The starting design is a nanobody modelled against SecB, the protein-export chaperone from Acinetobacter, with all three CDR loops lying across the target's strands. Every structure here is computed, and each effect reflects a prediction model's assessment of the interface, not a measurement.

Target sequence: MNIQLTSTKTLFLKVQPPQDDSIEQEEKFSFDYQVEYPESIKNKFIIVIKSLIEHKSGYHLDTIFLAEFKIDSDINDEFKSSKFPFVNAPAIAYPFFRTFIASTLVNCGLEVMYLPSVNFEAMYKKKKENSV

Starting nanobody: EVQLVESGGGLVQPGGSLRLSCAASGSLRWIVTMAWYRQAPGKGRELVAGIGFFGRTNYADSVKGRFTISRDNAKNTLYLQMNSLRPEDTAVYYCAFEKLSLEELELYEYWGQGTLVTVSS

Numbering is sequential along each chain, not by an antibody scheme, and residues are the nanobody's unless assigned to SecB. In CDR1, Arg29 and Trp30 engage SecB Gln34 and Glu36. In CDR2, Phe53, Phe54 and Arg56 cover the area around SecB Lys50 and Leu52. CDR3 lays leucines against SecB Leu11, Phe12, Val48 and Ile64, while Glu103 reaches the loop at SecB Pro38. Each variant is compared with the parent sequence, the best design so far.

## Variant 1

With F54I, predicted affinity falls sharply. Phe54 lies across two strands, at SecB Ser30 to Asp32 and Lys50 to Leu52. Isoleucine branches close to the backbone and may fit poorly here, but the variant cannot be placed reliably, so its contacts are unknown.

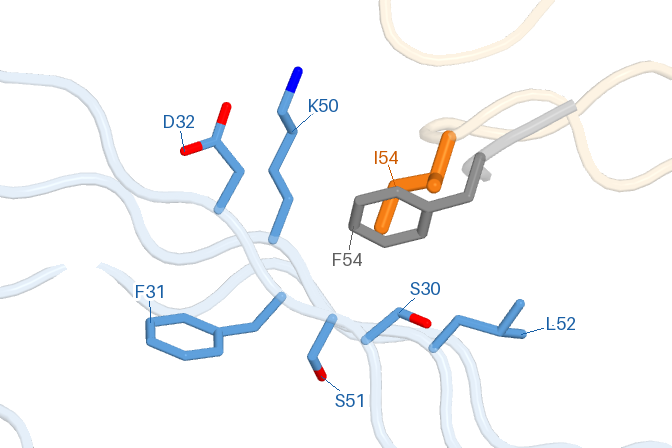
F54I beside SecB Phe31, Lys50 and Leu52, with the old side chain gray, the new one orange and target residues blue. Dashes in these pictures mark polar contacts in a single prediction; the text follows the consensus of the predictions, so the two can differ.

## Variant 2

V32I, L100V and L102V together leave predicted affinity about level. Ile32 adds SecB Phe12, and Val100 keeps SecB Leu11 and Ile64, while the shorter Val102 loses SecB Val48. These hydrophobic gains and losses may cancel, and the parent sequence stays.

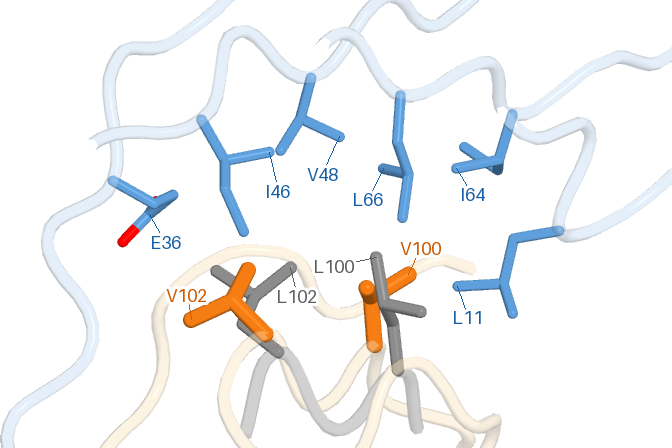
L102V and L100V among SecB Leu11, Glu36, Val48 and Ile64.

## Variant 3

Combining R29H, F53E and R56K lowers predicted affinity. His29 loses arginine's bonds to SecB Gln34 and Glu36. Glu53 trades broad aromatic contact for a salt bridge to SecB Lys50, close to the like charge of SecB Asp32. Lys56 pairs with SecB Glu54 but gives up arginine's hydrogen bonds. The new charge pairs apparently do not repay the losses.

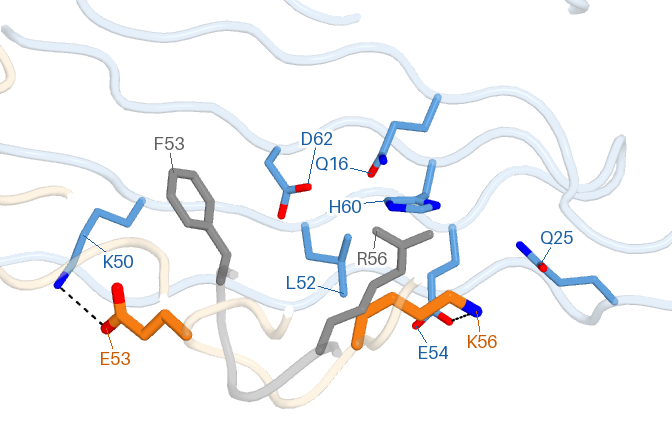
F53E and R56K near SecB Lys50, Leu52, Glu54 and His60.

## Variant 4

F54G makes little difference to predicted affinity and is not kept. Glycine only grazes SecB Leu52, but Phe53 now reaches that residue and Trp30 meets SecB Lys50, perhaps compensating. The ring is thus dispensable, suggesting that isoleucine's shape caused the earlier fall.

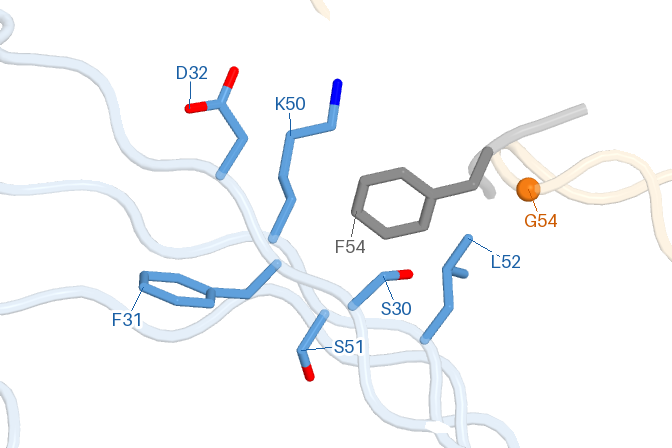
F54G opposite SecB Ser30 to Asp32 and Lys50 to Leu52.

## Variant 5

F53R with F54R brings a steep fall in predicted affinity. No dependable model of the complex emerges. Two positive charges replacing the rings next to SecB Lys50 could be repelled, though no contacts are available to confirm this.

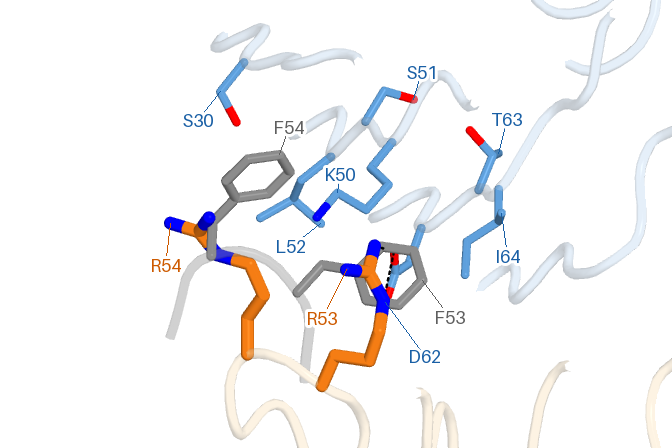
F53R and F54R near SecB Lys50, Leu52, Asp62 and Ile64.

## Variant 6

With L102I, predicted affinity rises, and the substitution enters the parent sequence. Ile102 keeps SecB Glu36 but loses SecB Val48, so its own contacts do not explain the gain. Shifts elsewhere may contribute: Arg56 forms a salt bridge with SecB Asp62 and Glu103 settles against SecB Glu39, although hydrogen bonds from Arg29 and Arg56 are lost.

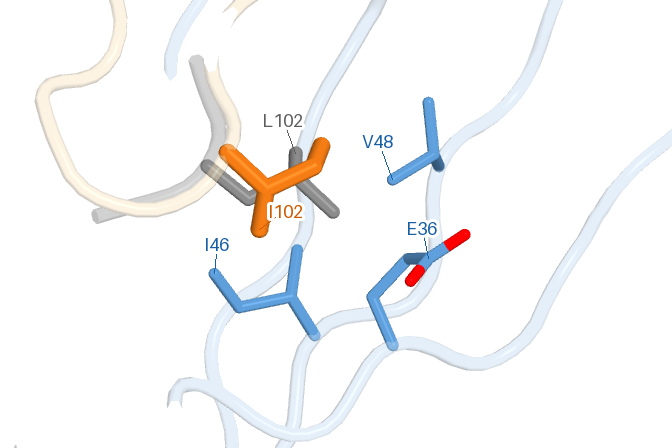
L102I beside SecB Glu36, Ile46 and Val48.

## Variant 7

After Y59W, L100V and E106D, predicted affinity holds steady, and none is retained. Positions 59 and 106 only skim SecB, before and after. Val100 preserves leucine's contacts with SecB Leu11 and Ile64, so a smaller aliphatic side chain seems sufficient.

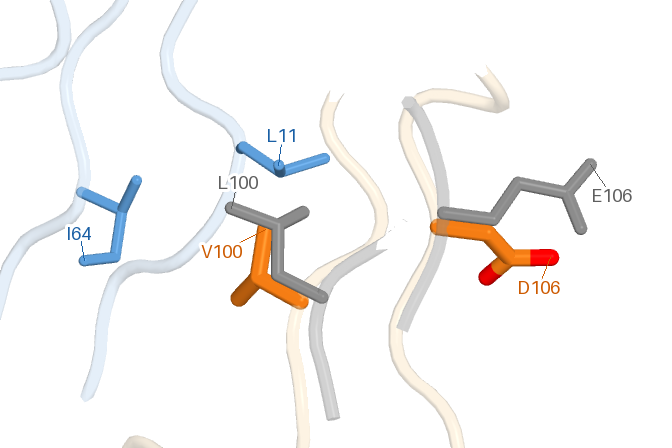
L100V and E106D with SecB Leu11 and Ile64.

## Variant 8

W30L and F53L together raise predicted affinity, and both carry forward. Leu30 still touches SecB Glu36, without tryptophan's hydrogen bond or its reach to SecB Gln34 and Val48. Leu53 retains only SecB Lys50 and Asp62. Meanwhile Leu100 gains SecB Val48 and Ile102 gains SecB Pro38. Smaller side chains may let CDR3 seat better, but neither substitution can be credited alone.

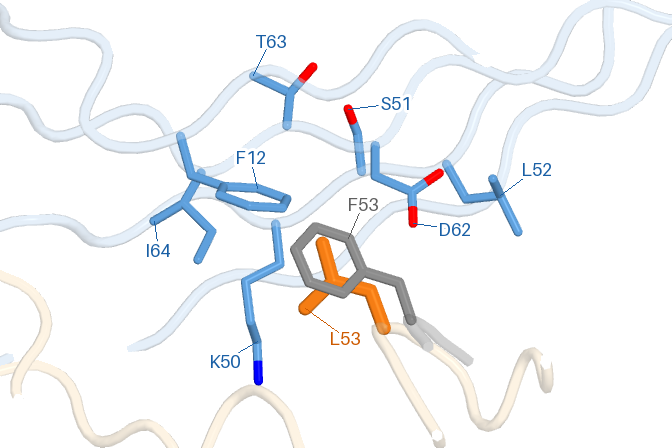
F53L among SecB Phe12, Lys50, Asp62 and Ile64.

## Variant 9

With G55D, L100I and L105R, predicted affinity rises, and all three join the parent sequence. Asp55, like glycine, makes no lasting contact, and Ile100 holds SecB Leu11 while losing SecB Val48. Arg105 keeps the backbone hydrogen bond to SecB Lys9 and the contact with SecB Leu66, adding SecB Ile46 and a salt bridge to SecB Glu68. Nearby, Glu106 pairs with SecB Lys9. Arginine's long stem and charged tip plausibly suit this hydrophobic patch with an acidic edge, although its effect is not isolated.

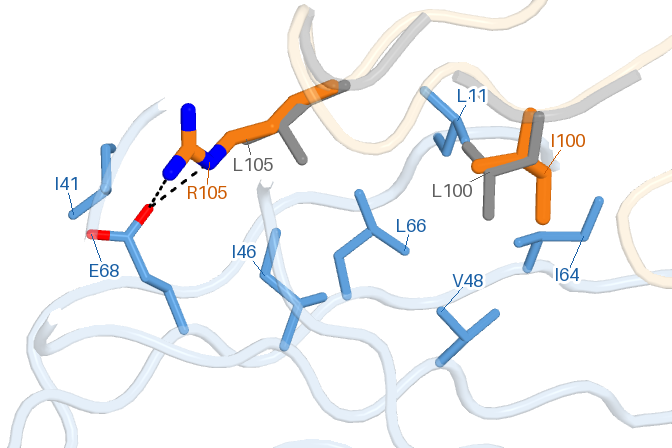
L105R and L100I near SecB Leu11, Ile46, Leu66 and Glu68.

## Variant 10

T57I leaves predicted affinity essentially unchanged and is dropped. Neither threonine nor isoleucine engages SecB consistently, which probably explains why losing the hydroxyl matters little.

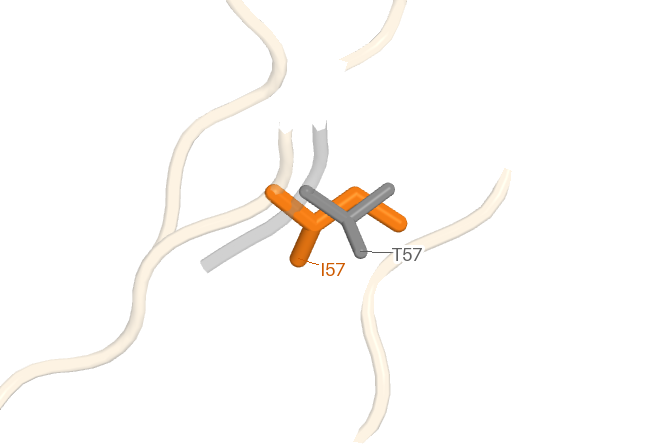
T57I, with no SecB residue near enough to draw.

## Variant 11

Pairing N58D with E98L has no clear effect on predicted affinity, so the parent sequence stands. Asp58 gains a salt bridge to SecB Lys14, while position 98 remains without a stable partner. A peripheral charge pair may gain little over contact with water.

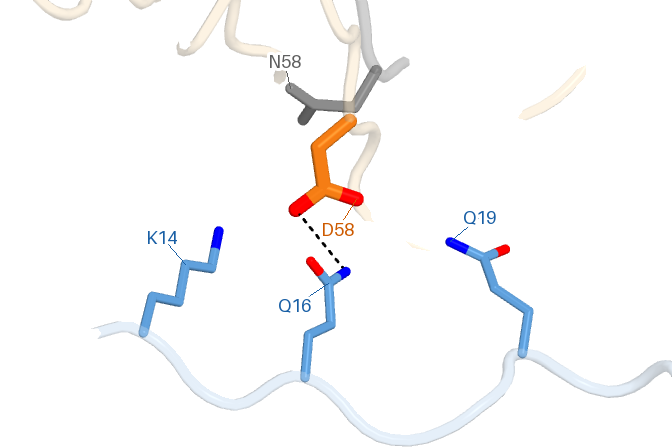
N58D near SecB Lys14, Gln16 and Gln19.

## Variant 12

With L30Y, predicted affinity falls. Tyrosine keeps the contact with SecB Glu36 and even adds a hydrogen bond to it. Arg29 loses its backbone bond to SecB Gln34, but that also happens in neutral variants. Aromatic bulk may be the problem, consistent with the rise when Trp30 is replaced in variant 8.

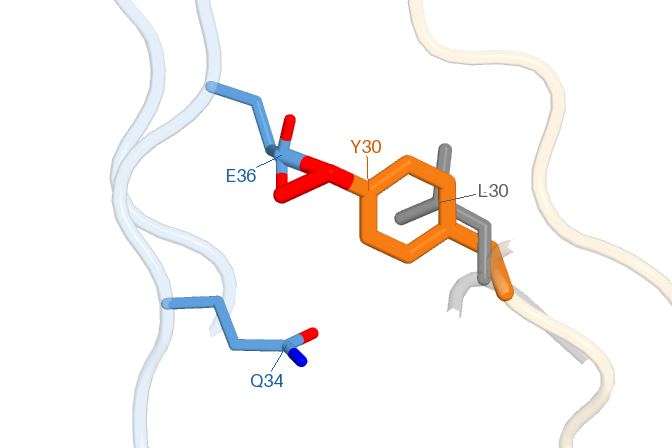
L30Y beside SecB Gln34 and Glu36.

## Variant 13

V32I plus L53Y lowers predicted affinity. Ile32 meets SecB Ile64 as valine does. Tyr53 extends beyond leucine's partners to SecB Ser51 and Ile64, and hydrogen bonds to the backbone of SecB Ser51 and Thr63. These added contacts do not explain the fall, though the ring might hinder the seating of other loops.

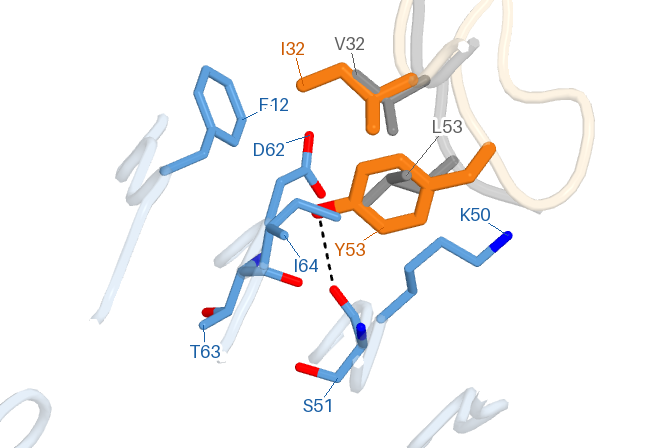
L53Y and V32I among SecB Lys50, Ser51, Thr63 and Ile64.

## Variant 14

L107M keeps predicted affinity about the same, and leucine stays. Methionine rests against the same SecB Leu11 and Phe12, suggesting that either nonpolar chain serves this patch.

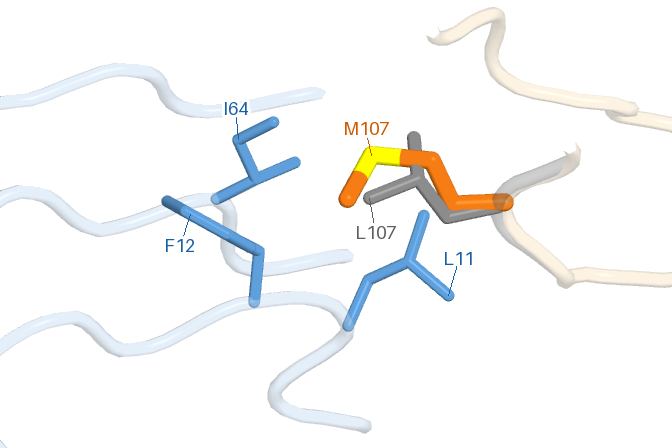
L107M beside SecB Leu11, Phe12 and Ile64.

## Variant 15

I102Y, E103Y and L107F send predicted affinity down steeply. Tyr103 stays against the target loop but loses glutamate's hydrogen bonds to SecB Glu39 and Ser40. Tyr102 loses SecB Pro38, and Phe107 loses SecB Leu11. A carboxylate suits a loop offering backbone amides and a serine hydroxyl, so its removal is a plausible cause, though any of the rings may contribute.

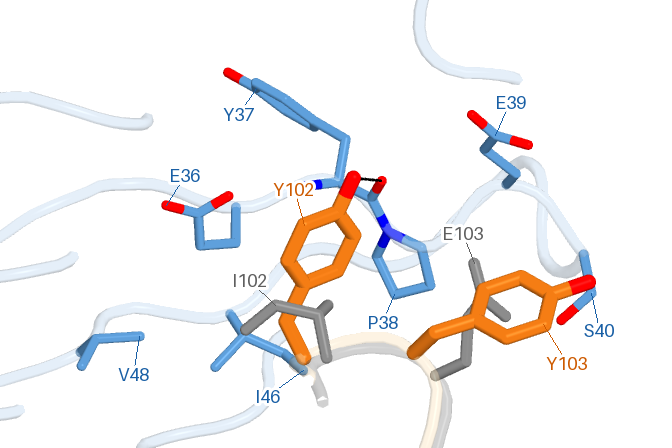
E103Y and I102Y along SecB Glu36 to Ser40.

## Variant 16

N58D alone leaves predicted affinity flat and is not adopted. Neither side chain holds a target contact here, so the earlier salt bridge to SecB Lys14 appears fragile.

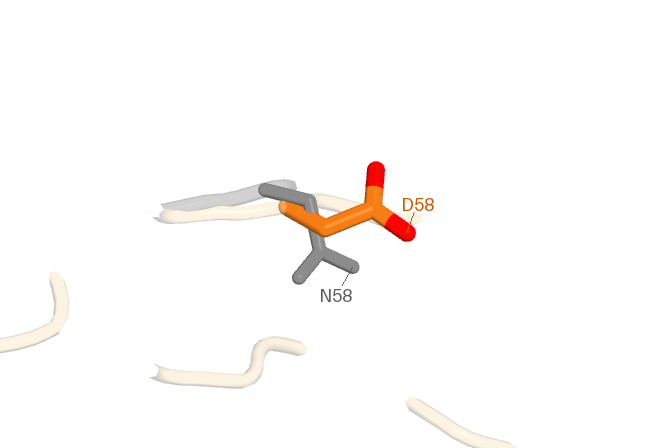
N58D, with no SecB residue within drawing range.

## Variant 17

With R29I, F54V and R56Q, predicted affinity falls far below that of the parent sequence. Ile29 loses the salt bridge to SecB Glu36, Val54 no longer reaches SecB Asp32 or Lys50, and Gln56 lacks the hydrogen bond to SecB His60. Valine branches like the isoleucine of variant 1, so both shape and lost polar bonds may matter.

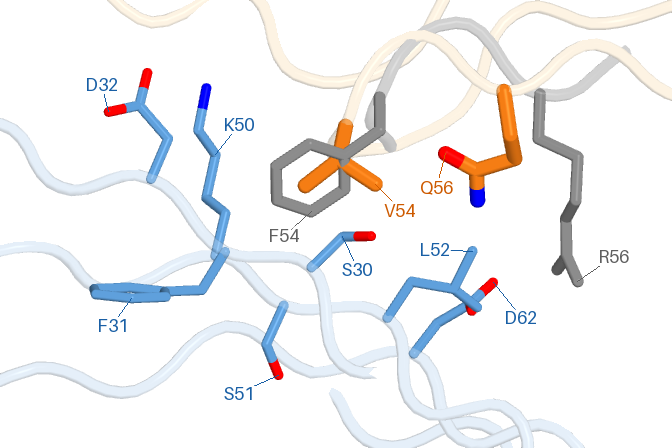
F54V and R56Q near SecB Asp32, Lys50 and Leu52.

## The resulting design

The best design is variant 9, which carries W30L, F53L, G55D, L100I, L102I and L105R. Its predicted affinity is far above the start's, and its interface is modelled with confidence.

Final nanobody: EVQLVESGGGLVQPGGSLRLSCAASGSLRLIVTMAWYRQAPGKGRELVAGIGLFDRTNYADSVKGRFTISRDNAKNTLYLQMNSLRPEDTAVYYCAFEKISIEERELYEYWGQGTLVTVSS

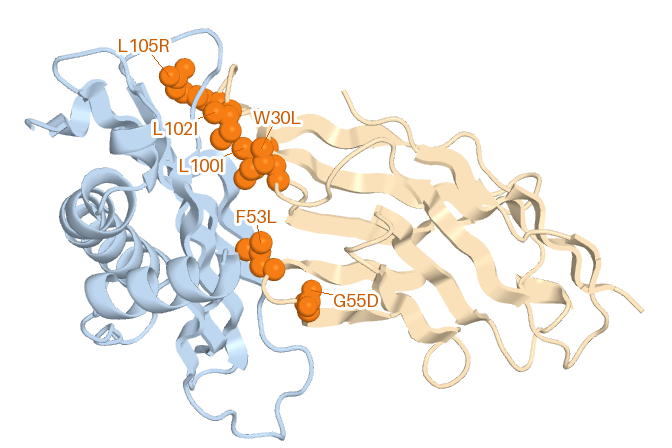
The final complex, with SecB pale blue, the nanobody pale orange and side chains that differ from the start as orange spheres.

## What SecB wants from a binder

The predictions favor medium-sized aliphatic side chains over the target's strands: leucine at 30 and 53, isoleucine at 102, and nonpolar residues at 32, 100 and 107 for SecB Leu11, Phe12 and Ile64. Only the gain from Ile102 is shown in isolation. Phe54 spans two strands, although glycine is tolerated there in the starting design.

Around these, the favored design sets Arg29 against SecB Glu36, Arg56 against SecB His60, Glu103 against the loop at SecB Ser40, Arg105 against SecB Glu68 and Glu106 against SecB Lys9.

The predictions argue against isoleucine at 54 and tyrosine at 30. From combined substitutions, they also disfavor charge or tyrosine at 53, arginine or valine at 54, added rings across CDR3, and replacing Arg29 and Arg56 together. Extra contacts alone do not reliably raise predicted affinity.